The target is an HNH endonuclease from Micromonosporaceae, possibly just one domain of the protein, and the starting design is a helical minibinder of 92 residues. All structures and binding effects described here are computed by a model, and none has been measured in an experiment.

Target sequence: MLCCRCSDKAHAARASAKRAARLAAARLTPLAVTEQERVQLALGDCTYCGAPSTQADHIRPISRDGLDIAENLVPACGACNNDKRAKLLTEWCPERVAYAAASSPKIAVELDRIRPGPPVA

Starting binder sequence: MEETKRKMRKLIRKMKKAFGNLKDLLRFIRYMRRFMRTLDLRPLEKAAKYIQRVGAKFRGSKDQEKKDMIKEAKALMMEMLNAHAEEEAANQ

In silico complex, binder last:
């Protein structure tokens, strides 16, 4: 039987490499976020709580088929980004998601994509 | 752009006096000076990261002077970004 600690490290390394490969693939799209857009995001306030942002957050995580494009990126503080992790908006804090949806069209669009409203007759 | 750079250098001197040896501020200054010298956006993004970390430390502070300096720094950075974008568009 392999050492449990060695097996755990091998699983973590493969998961990390898989995430890195998915991110690299997402950045090869023709709609990749520009350096100017990255600066604008870095100077914004956190979409989920209003604190100064320190990161750009993927609204739909790369591991959940999100793209590395401006439409899928919002400013976020470290606390909100760490708490959200790889969750979809519907899997995460409803209070912070509601706050974000009221002020960010990008959040509203992703919420509609996950659970579209009933069709209008 | 040159007037905005002059304002930023003046603000940096004020911030060094007011904040002292705050590590994130010193990193902000380092990257901000690099951007002003080279006009590469990578240092400007890094400067944005560090000024936001300074801002987070003072979010609940009653020290309005420090909070105003942080706000002014971000405003000047946005002015520089817009001027940079206009120059890039004009060179196309």
């Amino acid at each position: 039987m392999l050492c449990c600690r060695c097996s755990d490290k091998a699983h973590a390394a493969r998961a990390s490499a898989k995430r890195a490969a998915r991110l690299a693939a997402a950045r090869l799209t023709p709609l990749a976020v520009t350096e100017q857009e990255r600066v604008q995001l870095a100077l914004g306030d956190c979409t989920y709580c209003g604190a100064p942002s320190t990161q750009a957050d993927h609204i739909r995580p790369i591991s959940r088929d999100g793209l590395d494009i401006a439409e899928n990126l919002v400013p976020a503080c470290g606390a909100c980004n760490n708490d959200k992790r790889a969750k979809l908006l519907t899997e995460w804090c409803p209070e912070r998601v509601a706050y974000a949806a009221a002020s960010s069209p990008k959040i509203a669009v992703e919420l509609d994509r996950i659970r579209p409203g009933p069709p209008v007759a | 752009m040159e007037e905005t750079k002059r304002k930023m250098r003046k603000l940096i001197r004020k911030m060094k006096k007011a904040f002292g040896n705050l590590k994130d501020l010193l990193r902000f200054i380092r990257y901000m000076r690099r951007f002003m010298r080279t006009l590469d956006l990578r240092p400007l993004e890094k400067a944005a990261k560090y000024i936001q970390r300074v801002g987070a430390k003072f979010r609940g502070s009653k020290d309005q002077e420090k909070k105003d300096m942080i706000k002014e720094a971000k405003a000047l950075m946005m002015e520089m970004l817009n001027a940079h974008a206009e120059e890039e568009a004009a060179n196309q």

The binder lays its third and fourth helices against the target helix that runs through E35 to L43. From binder helix 3, L41, L44, E45 and A48 follow this helix along its length, and Q52 hydrogen-bonds to the target backbone around its end. From binder helix 4, K74, M77 and M78 gather around target L43, while L81 lies against target Q36, V39 and Q40. Binder R59, in the loop between the two helices, reaches target A51 and P52.

Each mutant is made from, and compared with, the reference, meaning the best design up to that point.

## Mutant 1: L41N and R42H

Both substitutions are in binder helix 3, where L41 rests against target E35 and Q36 and R42 only grazes E35. Predicted affinity is far lower, and the starting design remains the reference. The model cannot place this mutant reliably on the target. Asparagine is more polar than leucine and less favorable in a helix, which may matter, but its effect cannot be separated from that of R42H.

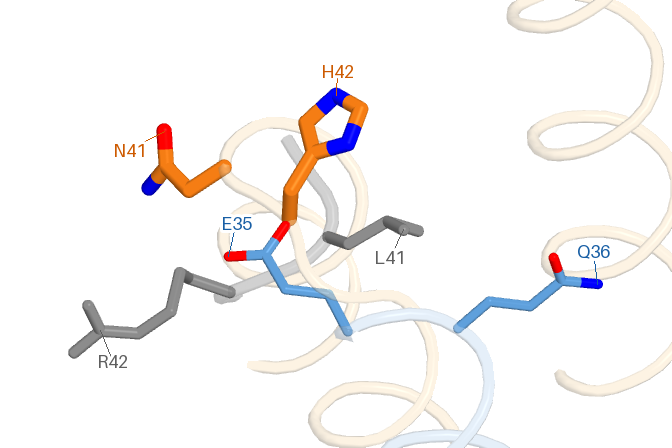
L41N and R42H laid onto the reference pose near target E35 and Q36, with old side chains in gray, new ones in orange and target residues in blue. Each close-up shows one of several predicted models, with close polar atoms joined by dashes; the text goes by what most predictions agree on, which may be fewer bonds.

## Mutant 2: L44F and A48S

In helix 3, binder L44 contacts target V39, and A48, a turn later, sits against target A42 and L43. The pair brings a large predicted loss and is dropped. No dependable binding mode emerges. Phenylalanine could crowd V39, and serine puts a hydroxyl against a nonpolar patch, so either could be responsible.

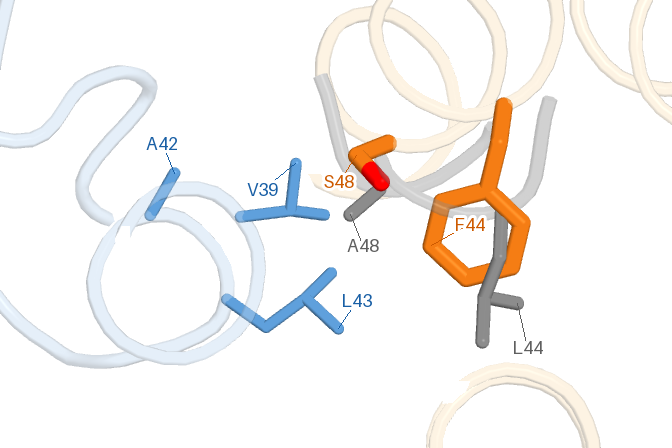
L44F and A48S, with target V39, A42 and L43.

## Mutant 3: A85V

Binder A85, in helix 4, makes only glancing contact with target Q36. With valine there, computed binding is essentially unchanged, and the reference stays. V85 does settle against Q36, but this added contact at the edge of the interface seems to be worth little.

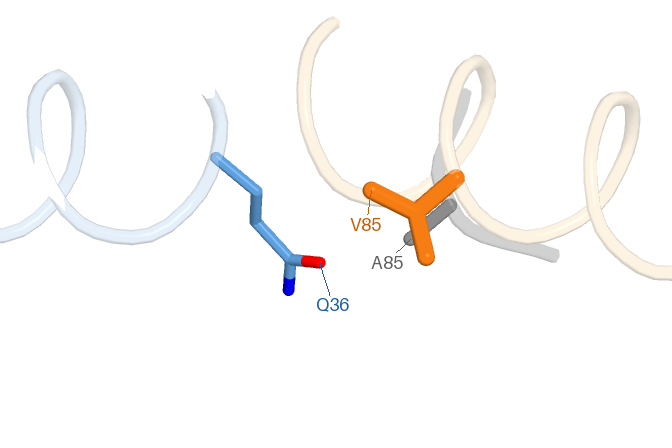
A85V beside target Q36.

## Mutant 4: L41S and Q52M

Binder L41 lies against target E35 and Q36. Binder Q52, further along helix 3, hydrogen-bonds to the backbone of target A42, L43, G44 and S53 and touches L43, P52 and S53. This mutant is predicted to bind far worse and is set aside. Its position on the target is uncertain. Serine gives up most of leucine's nonpolar surface and methionine lacks glutamine's hydrogen-bonding amide, so both are plausible causes.

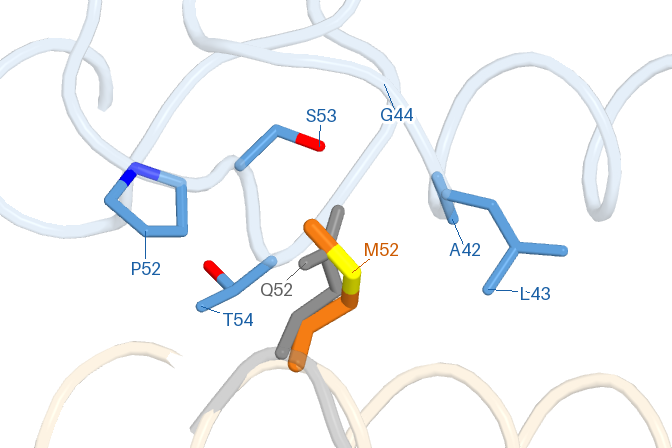
Q52M, with target A42, L43, G44, P52, S53 and T54.

## Mutant 5: A85H

Histidine now replaces the helix 4 alanine that skims target Q36. Predicted affinity holds about level, so the starting design is still the reference. H85 touches Q36 and hydrogen-bonds to it, while binder Q52 loses its bond to the backbone of target S53. These changes may offset each other, or both may be minor.

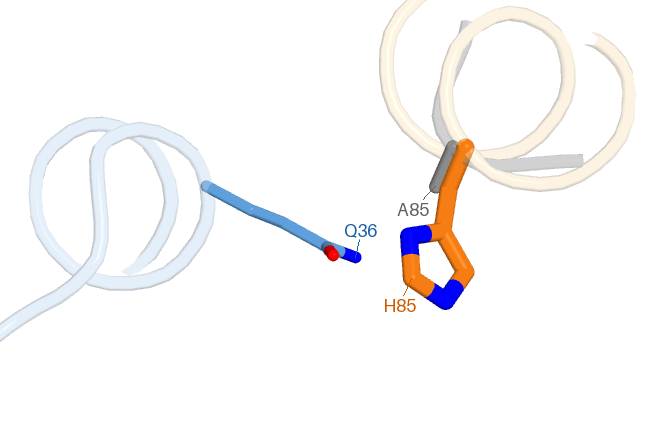
A85H beside target Q36.

## Mutant 6: R59H

Binder R59 extends from the loop after helix 3 to target A51 and P52. With histidine in its place, computed binding goes up, and this mutant becomes the reference. H59 touches the same residues. Elsewhere, binder K74 gains a salt bridge with target D45, and binder Q52 loses its contact and hydrogen bond with target S53. A compact ring may suit the small, nonpolar alanine and proline better than a long, charged arginine does, though the new salt bridge could also contribute.

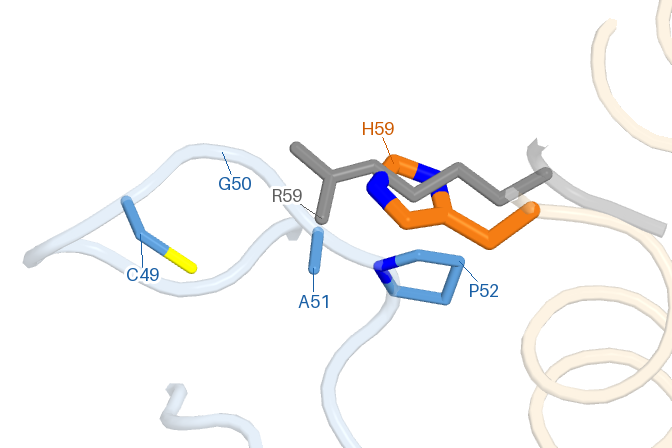
R59H, with target C49, G50, A51 and P52.

## Mutant 7: I29V

Binder I29 belongs to helix 2 and has no persistent contact with the target. Shortening it to valine makes no appreciable difference to predicted affinity, and the substitution is not kept. V29 also stays clear of the target, as fits a conservative change away from the interface.

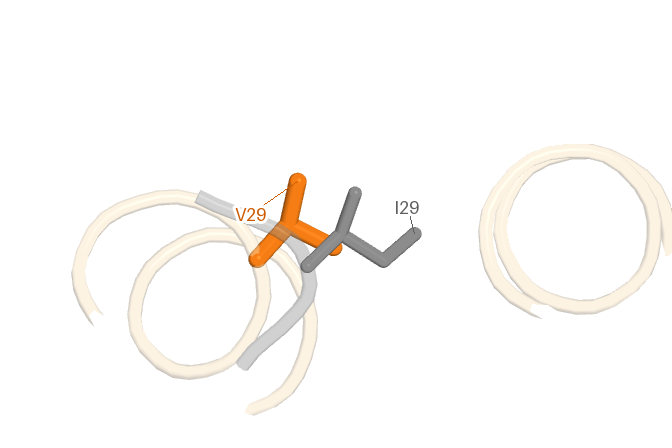
I29V, with no target residue close enough to be drawn.

## Mutant 8: L44V

This substitution changes only binder L44, the helix 3 partner of target V39. Computed binding goes down sharply, and the R59H reference stands. The model no longer settles on a trustworthy complex. Valine is nonpolar too, but it is shorter and branches next to the backbone, so it may fall short of V39 or sit poorly in the helix. Together with mutant 2, this suggests that the position needs a particular shape as well as hydrophobicity.

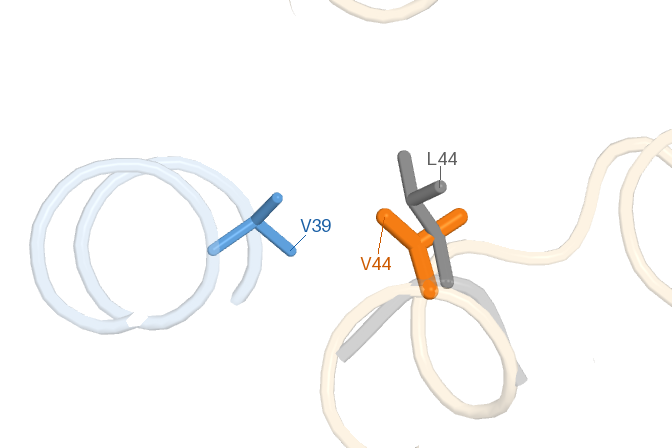
L44V laid onto the reference pose, beside target V39.

## Mutant 9: Q52T

In the reference, binder Q52 hydrogen-bonds to the backbone of target A42, L43 and G44 and leans on L43. Threonine gives a predicted loss and is not carried forward. T52 keeps only the bond to A42. Backbone carbonyls at the end of a helix lack their usual helical partners, and the short threonine probably cannot serve them as fully as glutamine's long, amide-tipped side chain.

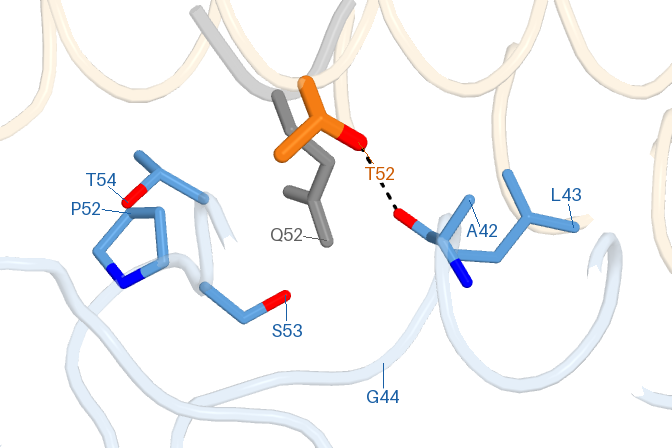
Q52T, with target A42, L43, G44, P52, S53 and T54.

## Mutant 10: G55A and A85L

Binder G55, late in helix 3, just brushes target P52, and A85 in helix 4 does the same with target Q36. Predicted affinity is higher, and both substitutions join R59H in a new reference. A55 now rests against P52 and L85 against Q36, which binder L81 no longer contacts. Alanine may fill a small gap and steady the helix, while leucine adds surface at the other end of the interface. Valine and histidine at position 85 changed little, but neither of the present substitutions is tested alone, so the gain belongs to the pair.

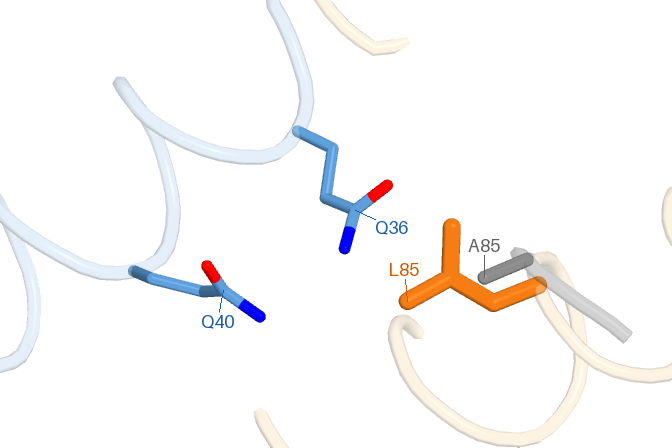
A85L, with target Q36 and Q40.

## Mutant 11: L81E

Binder L81, in helix 4, now lies against target V39 and Q40. Glutamate here is predicted to bind much worse, leaving the reference as it is. The model finds no convincing placement for the mutant. A likely reason is that a carboxylate pressed against V39 would have to shed water without gaining a charged partner.

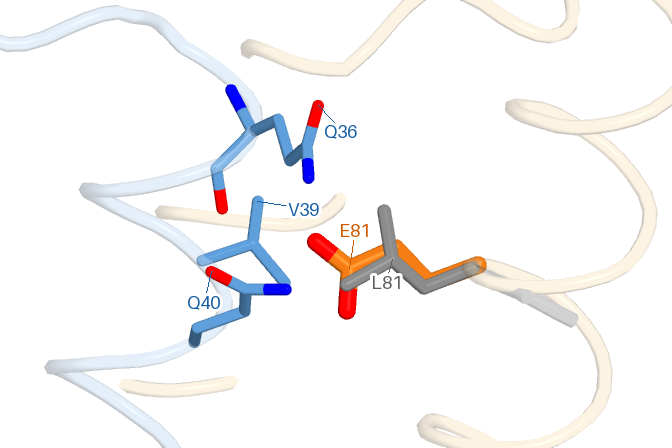
L81E laid onto the reference pose, with target Q36, V39 and Q40.

## Mutant 12: A48S and K74A

Binder A48 nestles against target A42 and L43, while K74, in helix 4, touches L43 and forms the salt bridge with target D45. The result is a large predicted loss, and neither substitution is kept. How the mutant would dock is unresolved. Alanine at 74 can neither pair with D45 nor offer much surface to L43, but A48S also appeared in the heavy predicted loss of mutant 2, so the cause remains open.

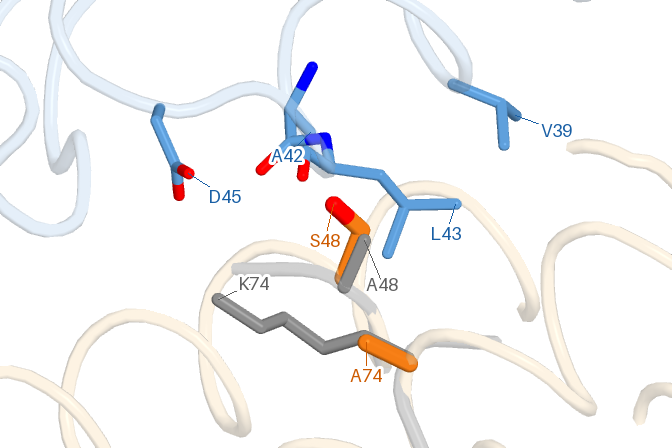
A48S and K74A laid onto the reference pose, with target V39, A42, L43 and D45.

## Mutant 13: E45M

Binder E45, in helix 3, lies alongside target R38. With methionine, computed binding goes down, and glutamate is retained. M45 actually touches more of the target, reaching V39 and A42 as well as R38. Although E45 shows no salt bridge, its negative charge near the arginine may be worth more than the added nonpolar contact.

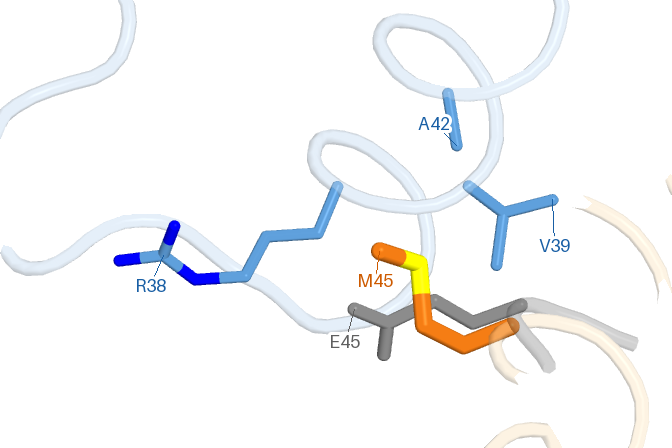
E45M, with target R38, V39 and A42.

## Mutant 14: A48D and H59N

Binder A48 faces target A42 and L43, and the loop residue H59 meets target A51 and P52. Predicted affinity is much lower, so the reference carries on. The modelled complex is too uncertain to read contacts from. Aspartate would push a charge into a tight nonpolar spot, and asparagine removes the ring beside P52. The first looks more disruptive, but the two are not tested separately.

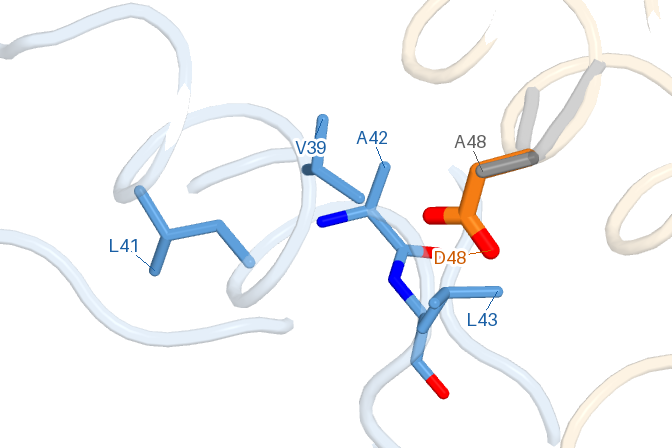
A48D laid onto the reference pose, with target V39, L41, A42 and L43.

## Mutant 15: Q52L

Leucine replaces the binder glutamine that bonds to the backbone of target A42, L43 and G44. Computed binding goes down steeply, and Q52 stays. L52 touches target A42 and S53 but makes no hydrogen bonds. Binder A48 also loses contact with A42, and binder E45 comes close to the like-charged target E35, suggesting a shifted fit. Threonine kept some hydrogen bonding and cost less, which supports the idea that this position needs a polar group able to reach the backbone.

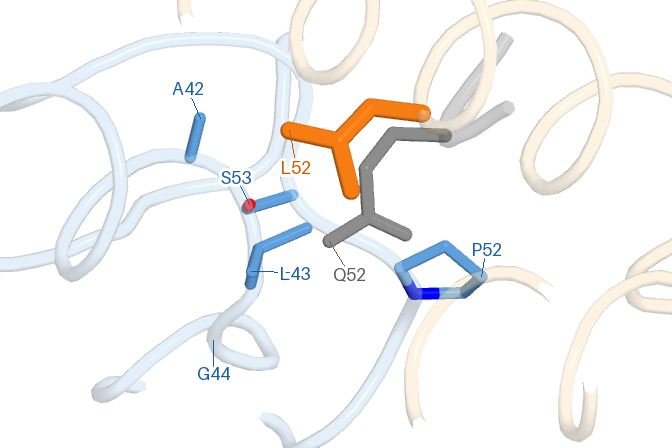
Q52L, with target A42, L43, G44, P52 and S53.

## Mutant 16: K74L

Binder K74 both flanks target L43 and pairs with target D45. The leucine mutant is predicted to bind far worse and is discarded. It takes up no well-defined position on the target. Leucine could in principle still meet L43, so the loss points to lysine's charge or reach, both of which alanine also lacks in mutant 12.

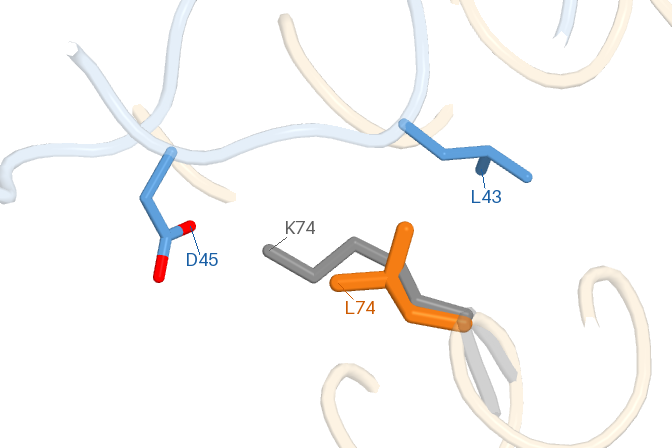
K74L laid onto the reference pose, with target L43 and D45.

## Mutant 17: M77V

Binder M77 is another of the helix 4 residues around target L43. Valine brings a predicted loss, so methionine remains. V77 still touches L43, while binder Q52 regains its bond to the backbone of target S53 and binder L81 its contact with target Q36. These contacts do not explain the loss, though a short, branched side chain may enclose L43 less snugly.

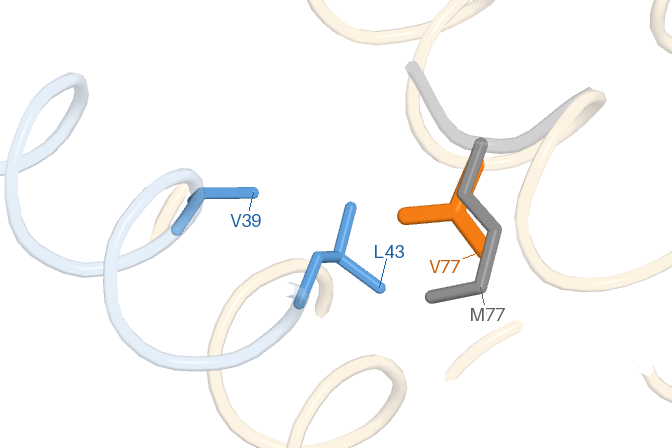
M77V, with target V39 and L43.

## Mutant 18: H59Y

Tyrosine replaces the binder's loop histidine, which rests on target A51 and P52. Predicted affinity is about the same, and H59 is kept. Y59 contacts the same residues, consistent with a surface that accepts either flat ring.

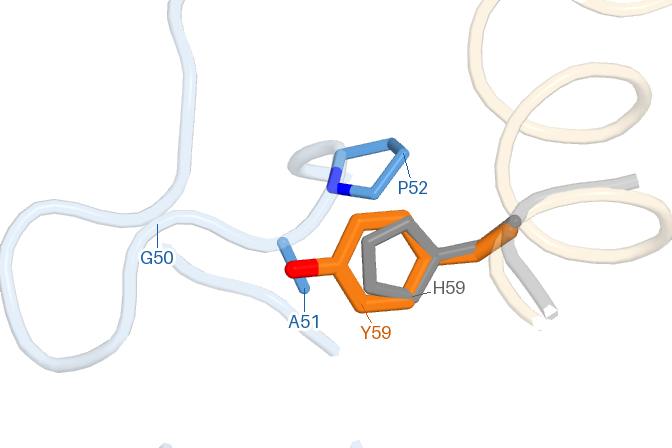
H59Y, with target G50, A51 and P52.

## The final design

The best design overall is mutant 10, which carries R59H, G55A and A85L. It is predicted to bind far better than the starting design, and the model is confident in its interface.

Final binder sequence: MEETKRKMRKLIRKMKKAFGNLKDLLRFIRYMRRFMRTLDLRPLEKAAKYIQRVAAKFHGSKDQEKKDMIKEAKALMMEMLNAHLEEEAANQ

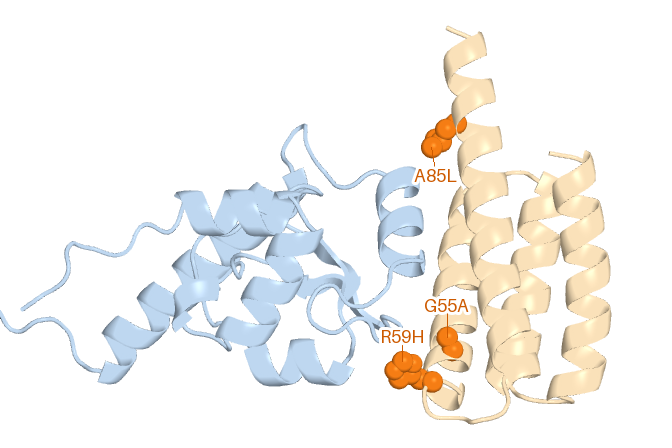
The whole final complex, with the target in pale blue, the binder in pale orange and the side chains that differ from the start as orange spheres.

## What the predictions favor

The predictions favor a close nonpolar fit around target V39, A42 and L43. Binder L44 and L81 meet V39, while M77 and the untested M78 meet L43. A small alanine at 48 also appears to suit this patch, though it is only ever changed alongside another residue.

Around this core, the favored polar residues are glutamine at binder position 52 for the backbone at the end of the target helix, lysine at 74 for target D45, and glutamate at 45 beside target R38. The predicted gains come at the edges, from a ring at 59 against target A51 and P52, and from alanine at 55 together with leucine at 85. Leucine at 41 is worth keeping, although the evidence comes only from double substitutions.

The predictions argue against shortening L44 or M77 to valine, putting a negative charge at 81, and trading the polar residues at 45, 52 or 74 for hydrophobic ones, even when the replacement touches more of the target.